# Mutational analysis of a nanobody designed against a GIY-YIG domain-containing protein

The target is a GIY-YIG domain-containing protein from Planctomycetota.

Target sequence: MLQLRDTCVYIVKNNEDIVYIGITEDIDGARKTHVETDQQFTDVVAVTDDLTADQADQICADLMEDYVSSNGGDTPLYNN

Starting nanobody, numbered sequentially along the chain: EVQLVESGGGLVQAGGSLRLSCVASGIKIRYYRMAWYRQPPGNERDWVATISILVTRYADSVKGRFTVSRDNAKNTLYLQMNSLEPEDTATYYCWDNTDDIWGQGTLVTVSS

Predicted complex (target, then binder):
Amino acid sequence: MLQLRDTCVYIVKNNEDIVYIGITEDIDGARKTHVETDQQFTDVVAVTDDLTADQADQICADLMEDYVSSNGGDTPLYNN
Amino acid sequence: EVQLVESGGGLVQAGGSLRLSCVASGIKIRYYRMAWYRQPPGNERDWVATISILVTRYADSVKGRFTVSRDNAKNTLYLQMNSLEPEDTATYYCWDNTDDIWGQGTLVTVSS
């Protein structure tokens, strides 16, 4: 089985606030999607290099868990 | 293959300071949830500190005295230990929480 490193973990920020946490194979496509769904944001930032999908999932889950624990149990605004 | 190698342990007098290092290979530590644990002689491993992209957390017993940090260019995790007490005597381990990988440990002995 080929294990491609084509997935990164990224965040969407509105100024200093994290408003979305996710993974993507195409950060420019992800940016377009956030624009097309009319979300308010200032930045889309890759927080990792390209990883396997499994690695990206694991890191994304950890990042989400850390966010939730620091923000009163809430996910980021647009992760609903 | 992920490998973690701790160093920097040794004998230090109470009130002293020591910096431990954990050099990682096979992962970029900046992306991963990493932790320090310690095992006092004859006891189980106790959590000391955790660092991730968003958070840094400390056990109450070390809060204010220990600082976890990392140097992403050197792929190295650090534990700065200040105001050391004899109760800090332990083998210190770094842990890659995401992959569940442990280092071999480095011994810290604090004399009174």

Every structure and binding outcome described here is a computational prediction, not a measurement.

## 1. Y32R/I53W/T98V

The predicted verdict on Y32R/I53W/T98V is improved binding. In CDR2, I53 meets only target L63, whereas the broad indole of W53 also reaches I18, I21, D66 and Y67, and its backbone hydrogen-bonds to D66. In CDR3, V98 gives up threonine's hydrogen bond to target D62 but adds Q55 and I59 to its packing against Q58. In CDR1, R32 rests on target I59 as the tyrosine did.

The pose shifts: binder Y31 exchanges its contacts with target T48 and D49 for L63, while binder L54 and N97 gain hydrogen bonds to target D66 and D62, respectively. Greater hydrophobic burial plausibly explains the gain, although the mutations share the credit. This variant becomes the parent.

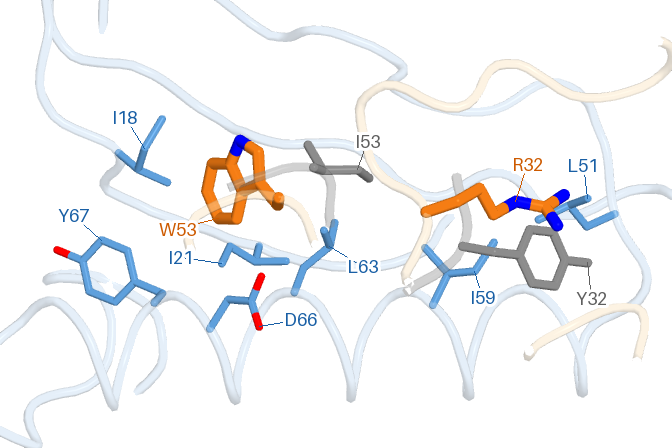
Binder mutations I53W and Y32R, with old side chains in gray, new ones in orange, and target residues including I18, I21, I59, L63 and Y67 in blue. Here and below, any dashes link polar atoms that lie close in one sampled model; the description keeps to bonds found in a majority of the models.

## 2. R30S/S52G/V55I

The R30S/S52G/V55I variant is predicted to engage the target more strongly than the parent does. In CDR2, I55 keeps valine's packing on target D66, extends to S69 and adds a backbone hydrogen bond to D66. G52 loses serine's hydrogen bond to D66, and binder W53 stops packing on that residue. In CDR1, S30 grazes target V47, where arginine had no lasting contact. A closer fit of CDR2 against the target helix may be responsible, but no mutation is isolated. All three are carried forward.

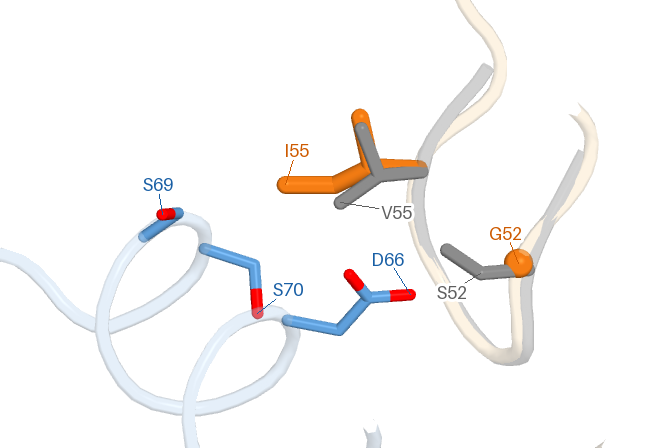
Binder mutations V55I and S52G beside target D66, S69 and S70.

## 3. G52F/L54I/I55N

The G52F/L54I/I55N variant is expected to lose much of its affinity. In the parent, G52 lies just within reach of target D66, while L54 and I55 hydrogen-bond to it through their backbones and pack on target Y67 and S69, respectively. The variant has no reliable pose, so its contacts cannot be read. A phenyl ring in place of glycine could crowd the loop, though the other mutations may contribute.

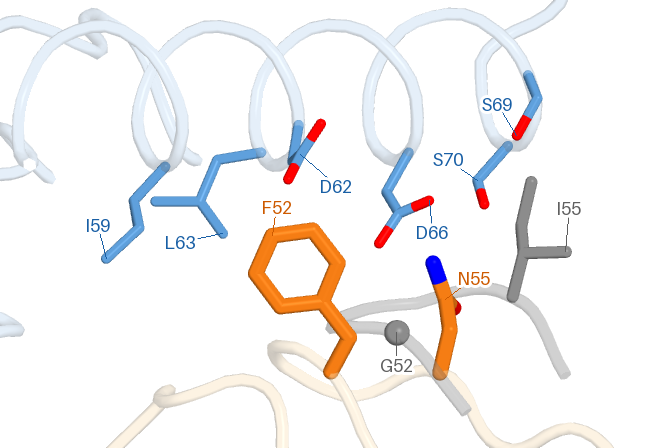
Binder mutations I55N and G52F near target D62, L63, D66 and S69.

## 4. Y31F/R33G/I55L

Variant Y31F/R33G/I55L, modelled against the target, shows a large loss in affinity, and its placement is uncertain. The mutations at 31 and 55 are conservative, but glycine removes the CDR1 side chain that forms salt bridges with target D62, E65 and D66. That deletion is the likeliest cause, although this step cannot separate it from the others.

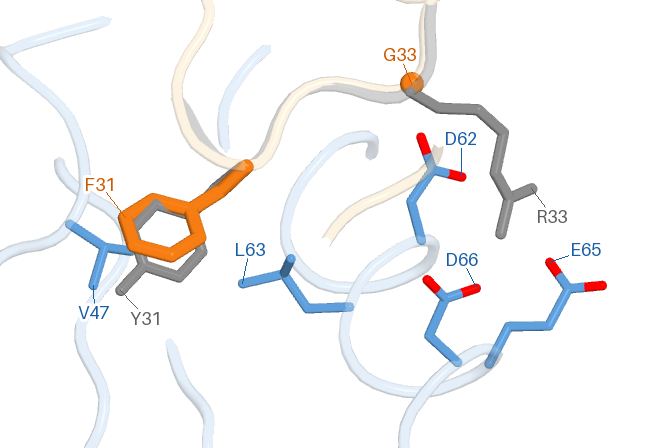
Binder mutations Y31F and R33G, laid onto the parent's pose, with target V47, D62, L63, E65 and D66.

## 5. L54Y

The computed verdict on L54Y is sharply reduced binding. Tyrosine still packs on target D66 and Y67, yet the backbone hydrogen bonds from binder positions 54 and 55 to D66 both disappear, and binder V98 leaves target Q58. The larger ring appears to unseat the CDR2 backbone, a cost that its own packing does not repay.

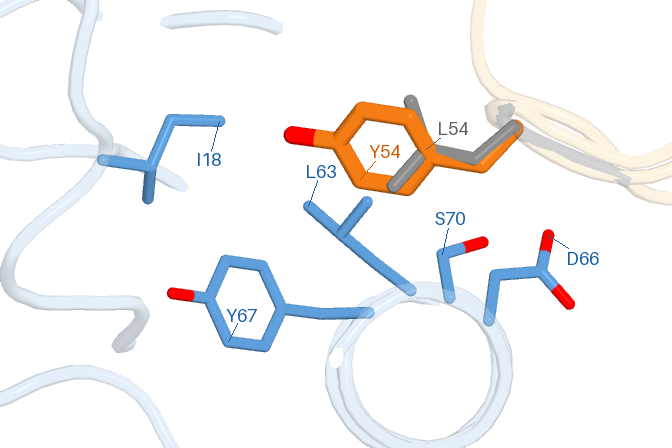
Binder mutation L54Y among target I18, L63, D66, Y67 and S70.

## 6. T56I

The T56I variant is predicted to engage the target about as strongly as the parent does. Neither side chain at this CDR2 position makes a persistent contact, so the added hydrophobic surface presumably has nothing to bury against. The parent keeps T56.

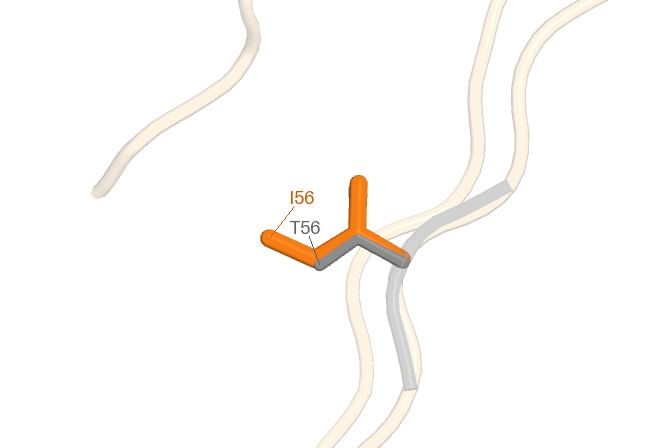
Binder mutation T56I, with no target residue near enough to be drawn.

## 7. R33I

The R33I variant is expected to suffer a large drop in affinity, and no dependable pose emerges. Arginine carries a positive charge on a long chain into the acidic cluster of target D62, E65 and D66. Isoleucine has neither the charge nor the reach. Because the mutation stands alone, it points to R33 as an anchor and could account for step 4 as well.

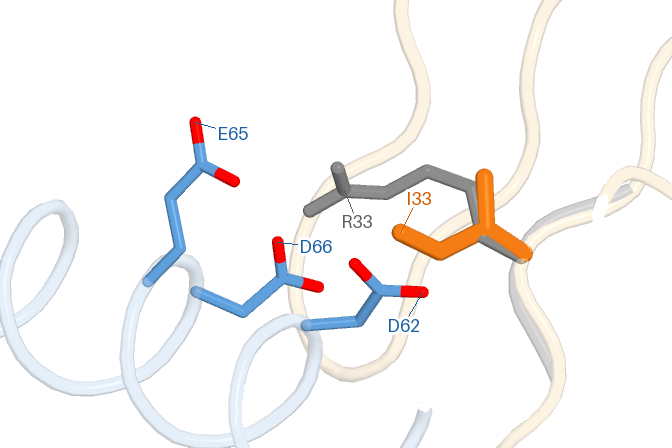
Binder mutation R33I, laid onto the parent's pose, facing target D62, E65 and D66.

## 8. R32Y/L54I/I55G

Variant R32Y/L54I/I55G, modelled against the target, shows a severe loss in affinity and cannot be placed with confidence. Tyrosine at 32 packed on target I59 in the starting design, which makes the CDR2 mutations the stronger suspects. Glycine removes the side chain lying on target D66 and S69, and isoleucine moves a branch next to the backbone that hydrogen-bonds to D66.

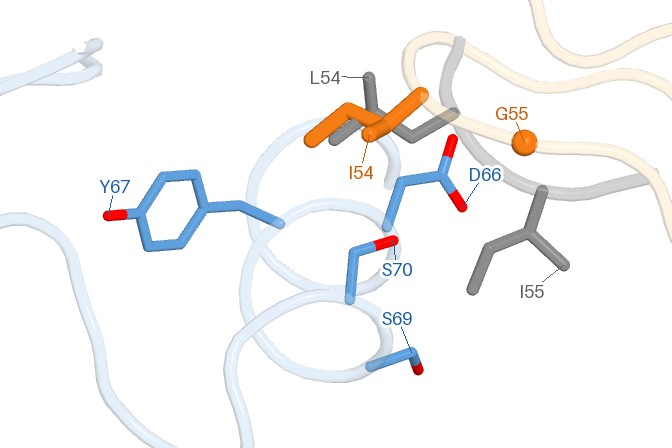
Binder mutations L54I and I55G beside target D66, Y67, S69 and S70.

## 9. R33F/G52S/L54V

The predicted verdict on R33F/G52S/L54V is greatly reduced binding, with no trustworthy pose. Phenylalanine cannot form arginine's salt bridges to the target's acidic cluster, and valine shortens the side chain that meets target Y67. Serine merely restores the starting residue at 52. Given step 7, losing R33 may be enough.

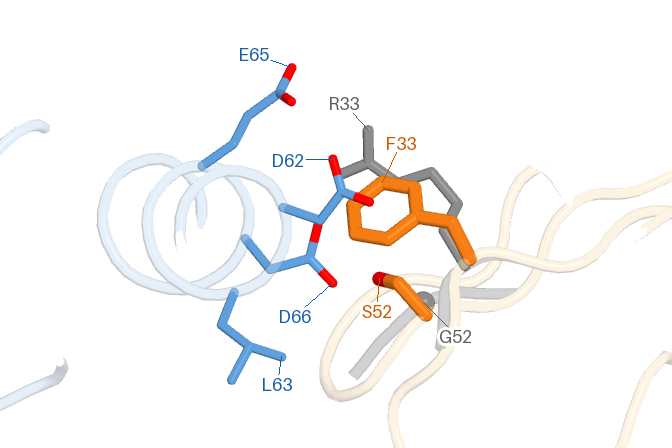
Binder mutations R33F and G52S, laid onto the parent's pose, with target D62, L63, E65 and D66.

## 10. I55K

The I55K variant is computed to engage the target far less strongly than the parent does. Although lysine might seem suited to an acidic surface, it forms no salt bridge. It touches only target S69, losing both isoleucine's packing on D66 and the backbone hydrogen bond to it. Valine and isoleucine both pack on D66, which suggests that a compact, branched side chain suits this position better than a flexible cation.

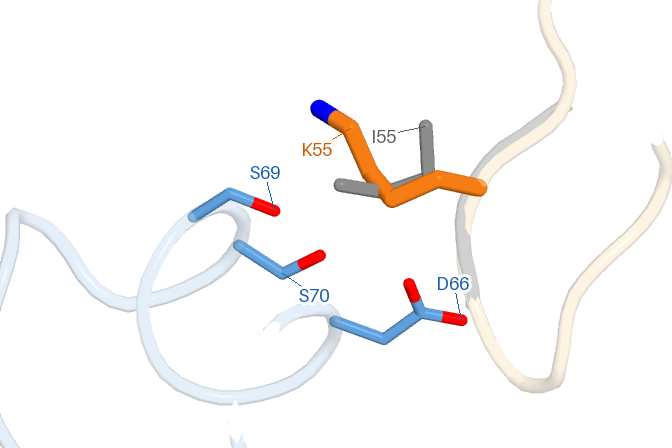
Binder mutation I55K near target D66, S69 and S70.

## 11. R32W

The R32W variant is expected to lose affinity. Tryptophan keeps arginine's contact with target I59 and adds L51, so the contacts do not explain the decline. Losing a positive charge near an acidic target is one possibility, although R32 has no salt bridge of its own.

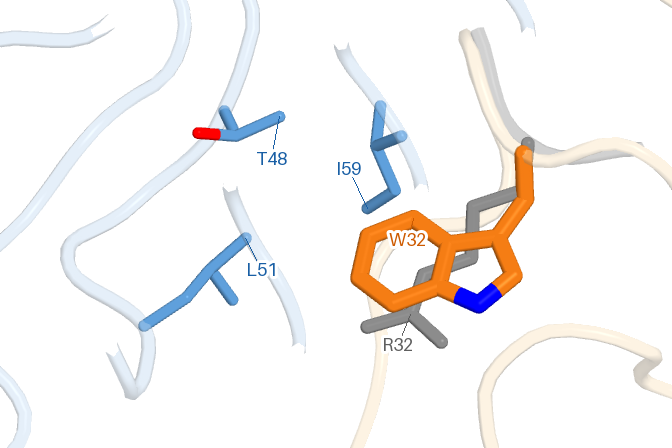
Binder mutation R32W with target T48, L51 and I59.

## 12. L54W/I55Y/D99S

Variant L54W/I55Y/D99S, modelled against the target, shows a large loss in affinity and no reliable binding mode. Two bulky aromatics replace the aliphatic CDR2 residues that sit on target D66, while in CDR3 serine replaces the aspartate that hydrogen-bonds to target Q55. Crowding at 54 would agree with step 5, but the individual effects remain unresolved.

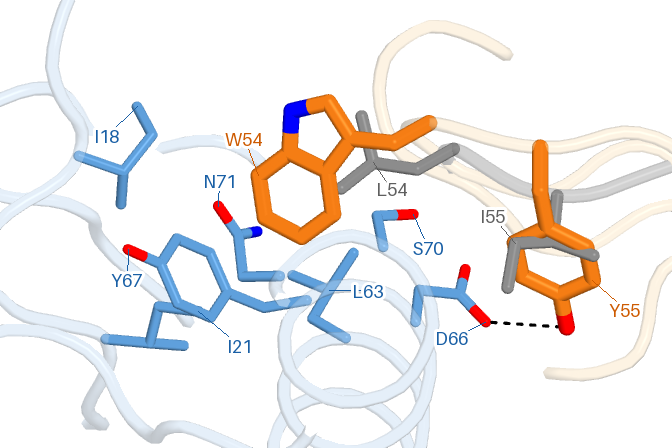
Binder mutations L54W and I55Y near target L63, D66, Y67 and S70.

## 13. K28R

The computed verdict on K28R is essentially unchanged binding. In CDR1, K28 packs on target D49 and forms a salt bridge with it, whereas arginine only brushes it. This ion pair therefore seems to contribute little, as is common for exposed charges at the rim of an interface. The mutation is not retained.

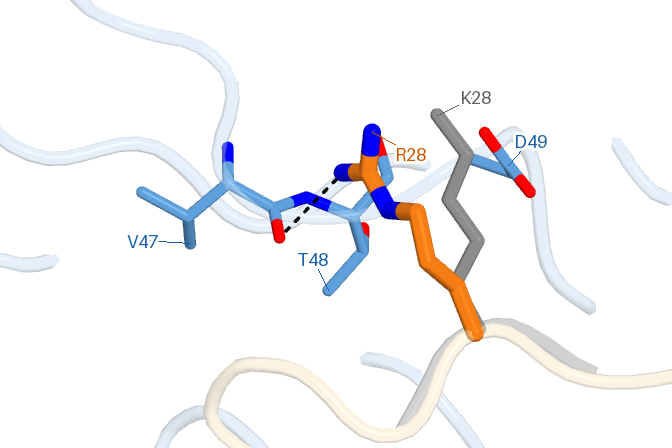
Binder mutation K28R beside target V47, T48 and D49.

## 14. N97S

The N97S variant is predicted to engage the target more strongly than the parent does. Asparagine hydrogen-bonds to target D62; with serine, that bond gives way to a backbone hydrogen bond to target Q58. The smaller residue may let CDR3 settle against the helix while leaving D62 to binder R33, though the exchange of bonds does not itself explain the gain. This variant becomes the parent.

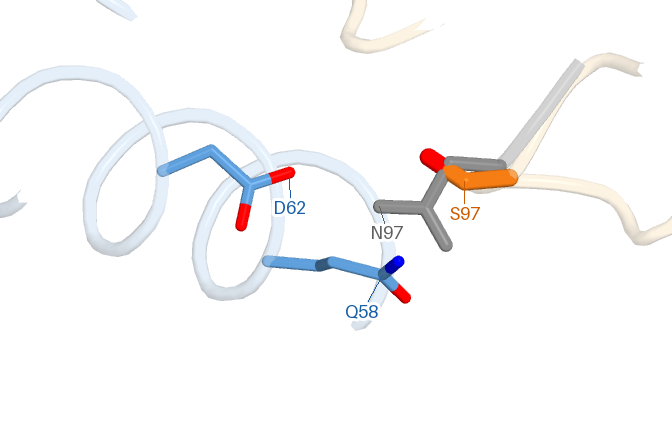
Binder mutation N97S with target Q58 and D62.

## 15. Y31T/L54Y/D99N

The Y31T/L54Y/D99N variant is expected to lose affinity heavily, and its pose is unresolved. Threonine removes the ring that packs on target V47 and L63, and asparagine neutralizes the binder's hydrogen-bond partner for target Q55. Since L54Y was costly by itself in step 5, little can be concluded about positions 31 and 99.

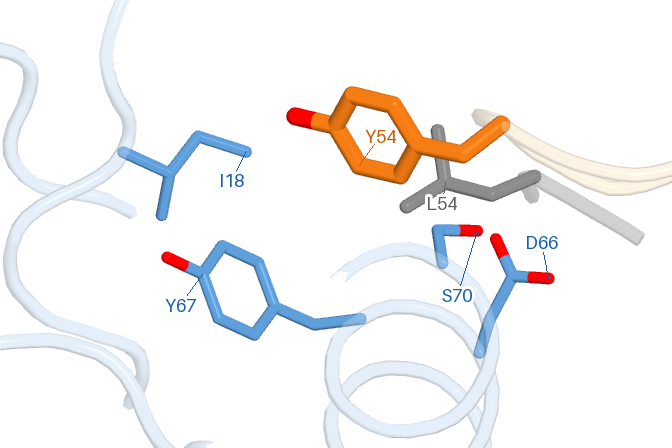
Binder mutation L54Y beside target I18, D66, Y67 and S70.

## 16. W53V

Variant W53V, modelled against the target, shows a large loss in affinity. Valine keeps only target L63, relinquishing I18, I21, Y67 and the backbone hydrogen bond to D66. Binder L54 picks up L63, but binder Y31 loses it, R32 leaves target I59, and I55 loses its backbone bond to D66. The indole thus appears both to fill a hydrophobic patch and to hold neighboring contacts in place, consistent with a role in the gain at step 1.

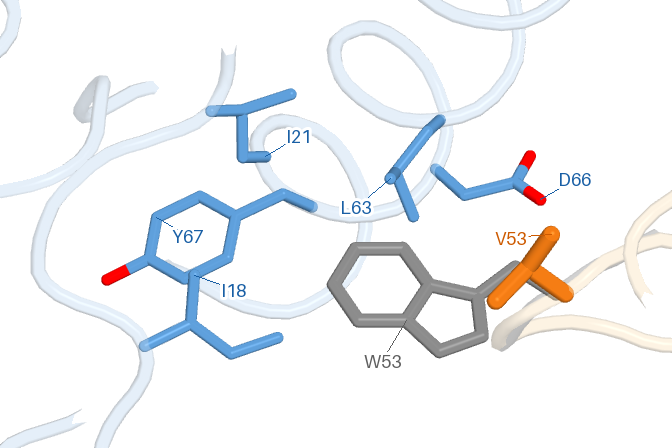
Binder mutation W53V among target I18, I21, L63, D66 and Y67.

## 17. R32N/R33I/G52S

The predicted verdict on R32N/R33I/G52S is much weaker binding, without a credible pose. Asparagine shortens the side chain resting on target I59, and isoleucine removes the salt bridges and the hydrogen bond to the backbone of target D62. R33I alone had a similar outcome, so the effects of R32N and G52S are masked.

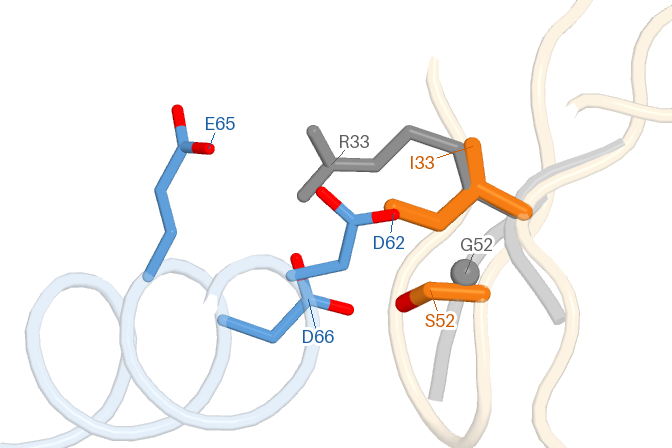
Binder mutations R33I and G52S, laid onto the parent's pose, with target D62, E65 and D66.

## 18. Y31R/R33M/V98I

The Y31R/R33M/V98I variant is computed to engage the target far less strongly than the parent does, and in a different pose. M33 abandons the acidic cluster for target I11, I18, V47 and L63. I98 moves from target Q55 and I59 to K13 and E16, and R31 makes no stable contact where tyrosine met V47 and L63. Methionine has length but no charge, so the rearrangement fits the inference that R33 orients the binder, although the other mutations may contribute.

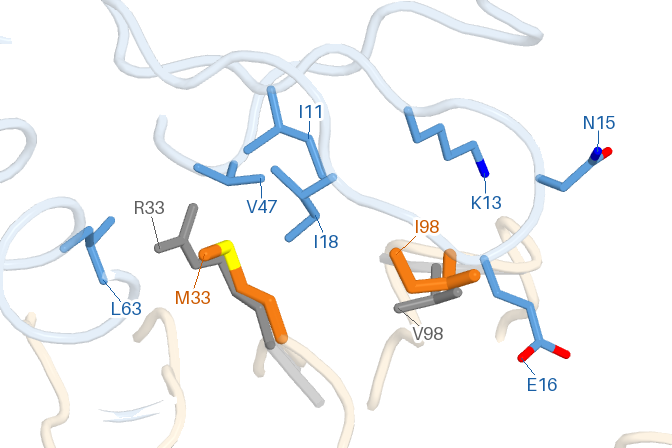
Binder mutations R33M and V98I, with the parent laid onto the variant's pose, near target I11, K13, E16, I18, V47 and L63.

## What the predictions favor

The best design is the variant from step 14, which carries R30S/Y32R/S52G/I53W/V55I/N97S/T98V. Its modelled interface is confident, and it is predicted to bind far better than the starting nanobody.

Final sequence: EVQLVESGGGLVQAGGSLRLSCVASGIKISYRRMAWYRQPPGNERDWVATIGWLITRYADSVKGRFTVSRDNAKNTLYLQMNSLEPEDTATYYCWDSVDDIWGQGTLVTVSS

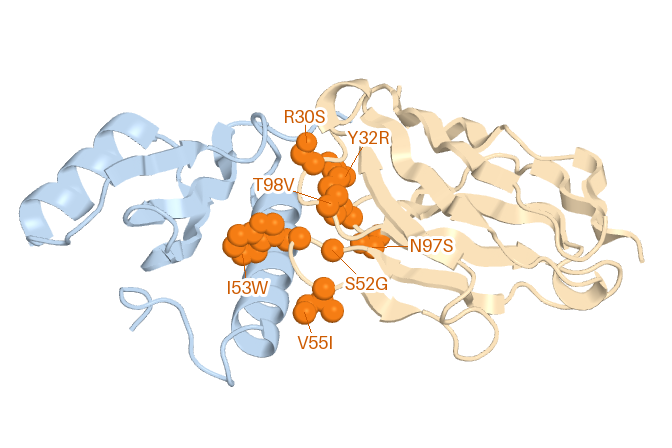
The final complex, with the target in pale blue, the binder in pale orange and side chains that differ from the start as orange spheres.

The predictions favor two anchors on the binder: arginine at 33, pairing with target D62, E65 and D66, and tryptophan at 53, covering target I18, I21, L63 and Y67. Next to the tryptophan, they favor the aliphatic L54 and I55, with the CDR2 backbone hydrogen-bonded to target D66. In CDR3, serine is preferred to asparagine at 97, and at 32 arginine is preferred to tryptophan on target I59. Binder Y31, G52, V98 and D99 complete the modelled fit, but none is tested alone. Positions 28 and 56 tolerate the mutations tried.

The predictions argue against an uncharged residue at 33, a small side chain at 53, an aromatic ring at 54 and lysine at 55. Added bulk or charge appears useful on this target only where it preserves the salt bridges of R33 and the close seating of CDR2 on target D66.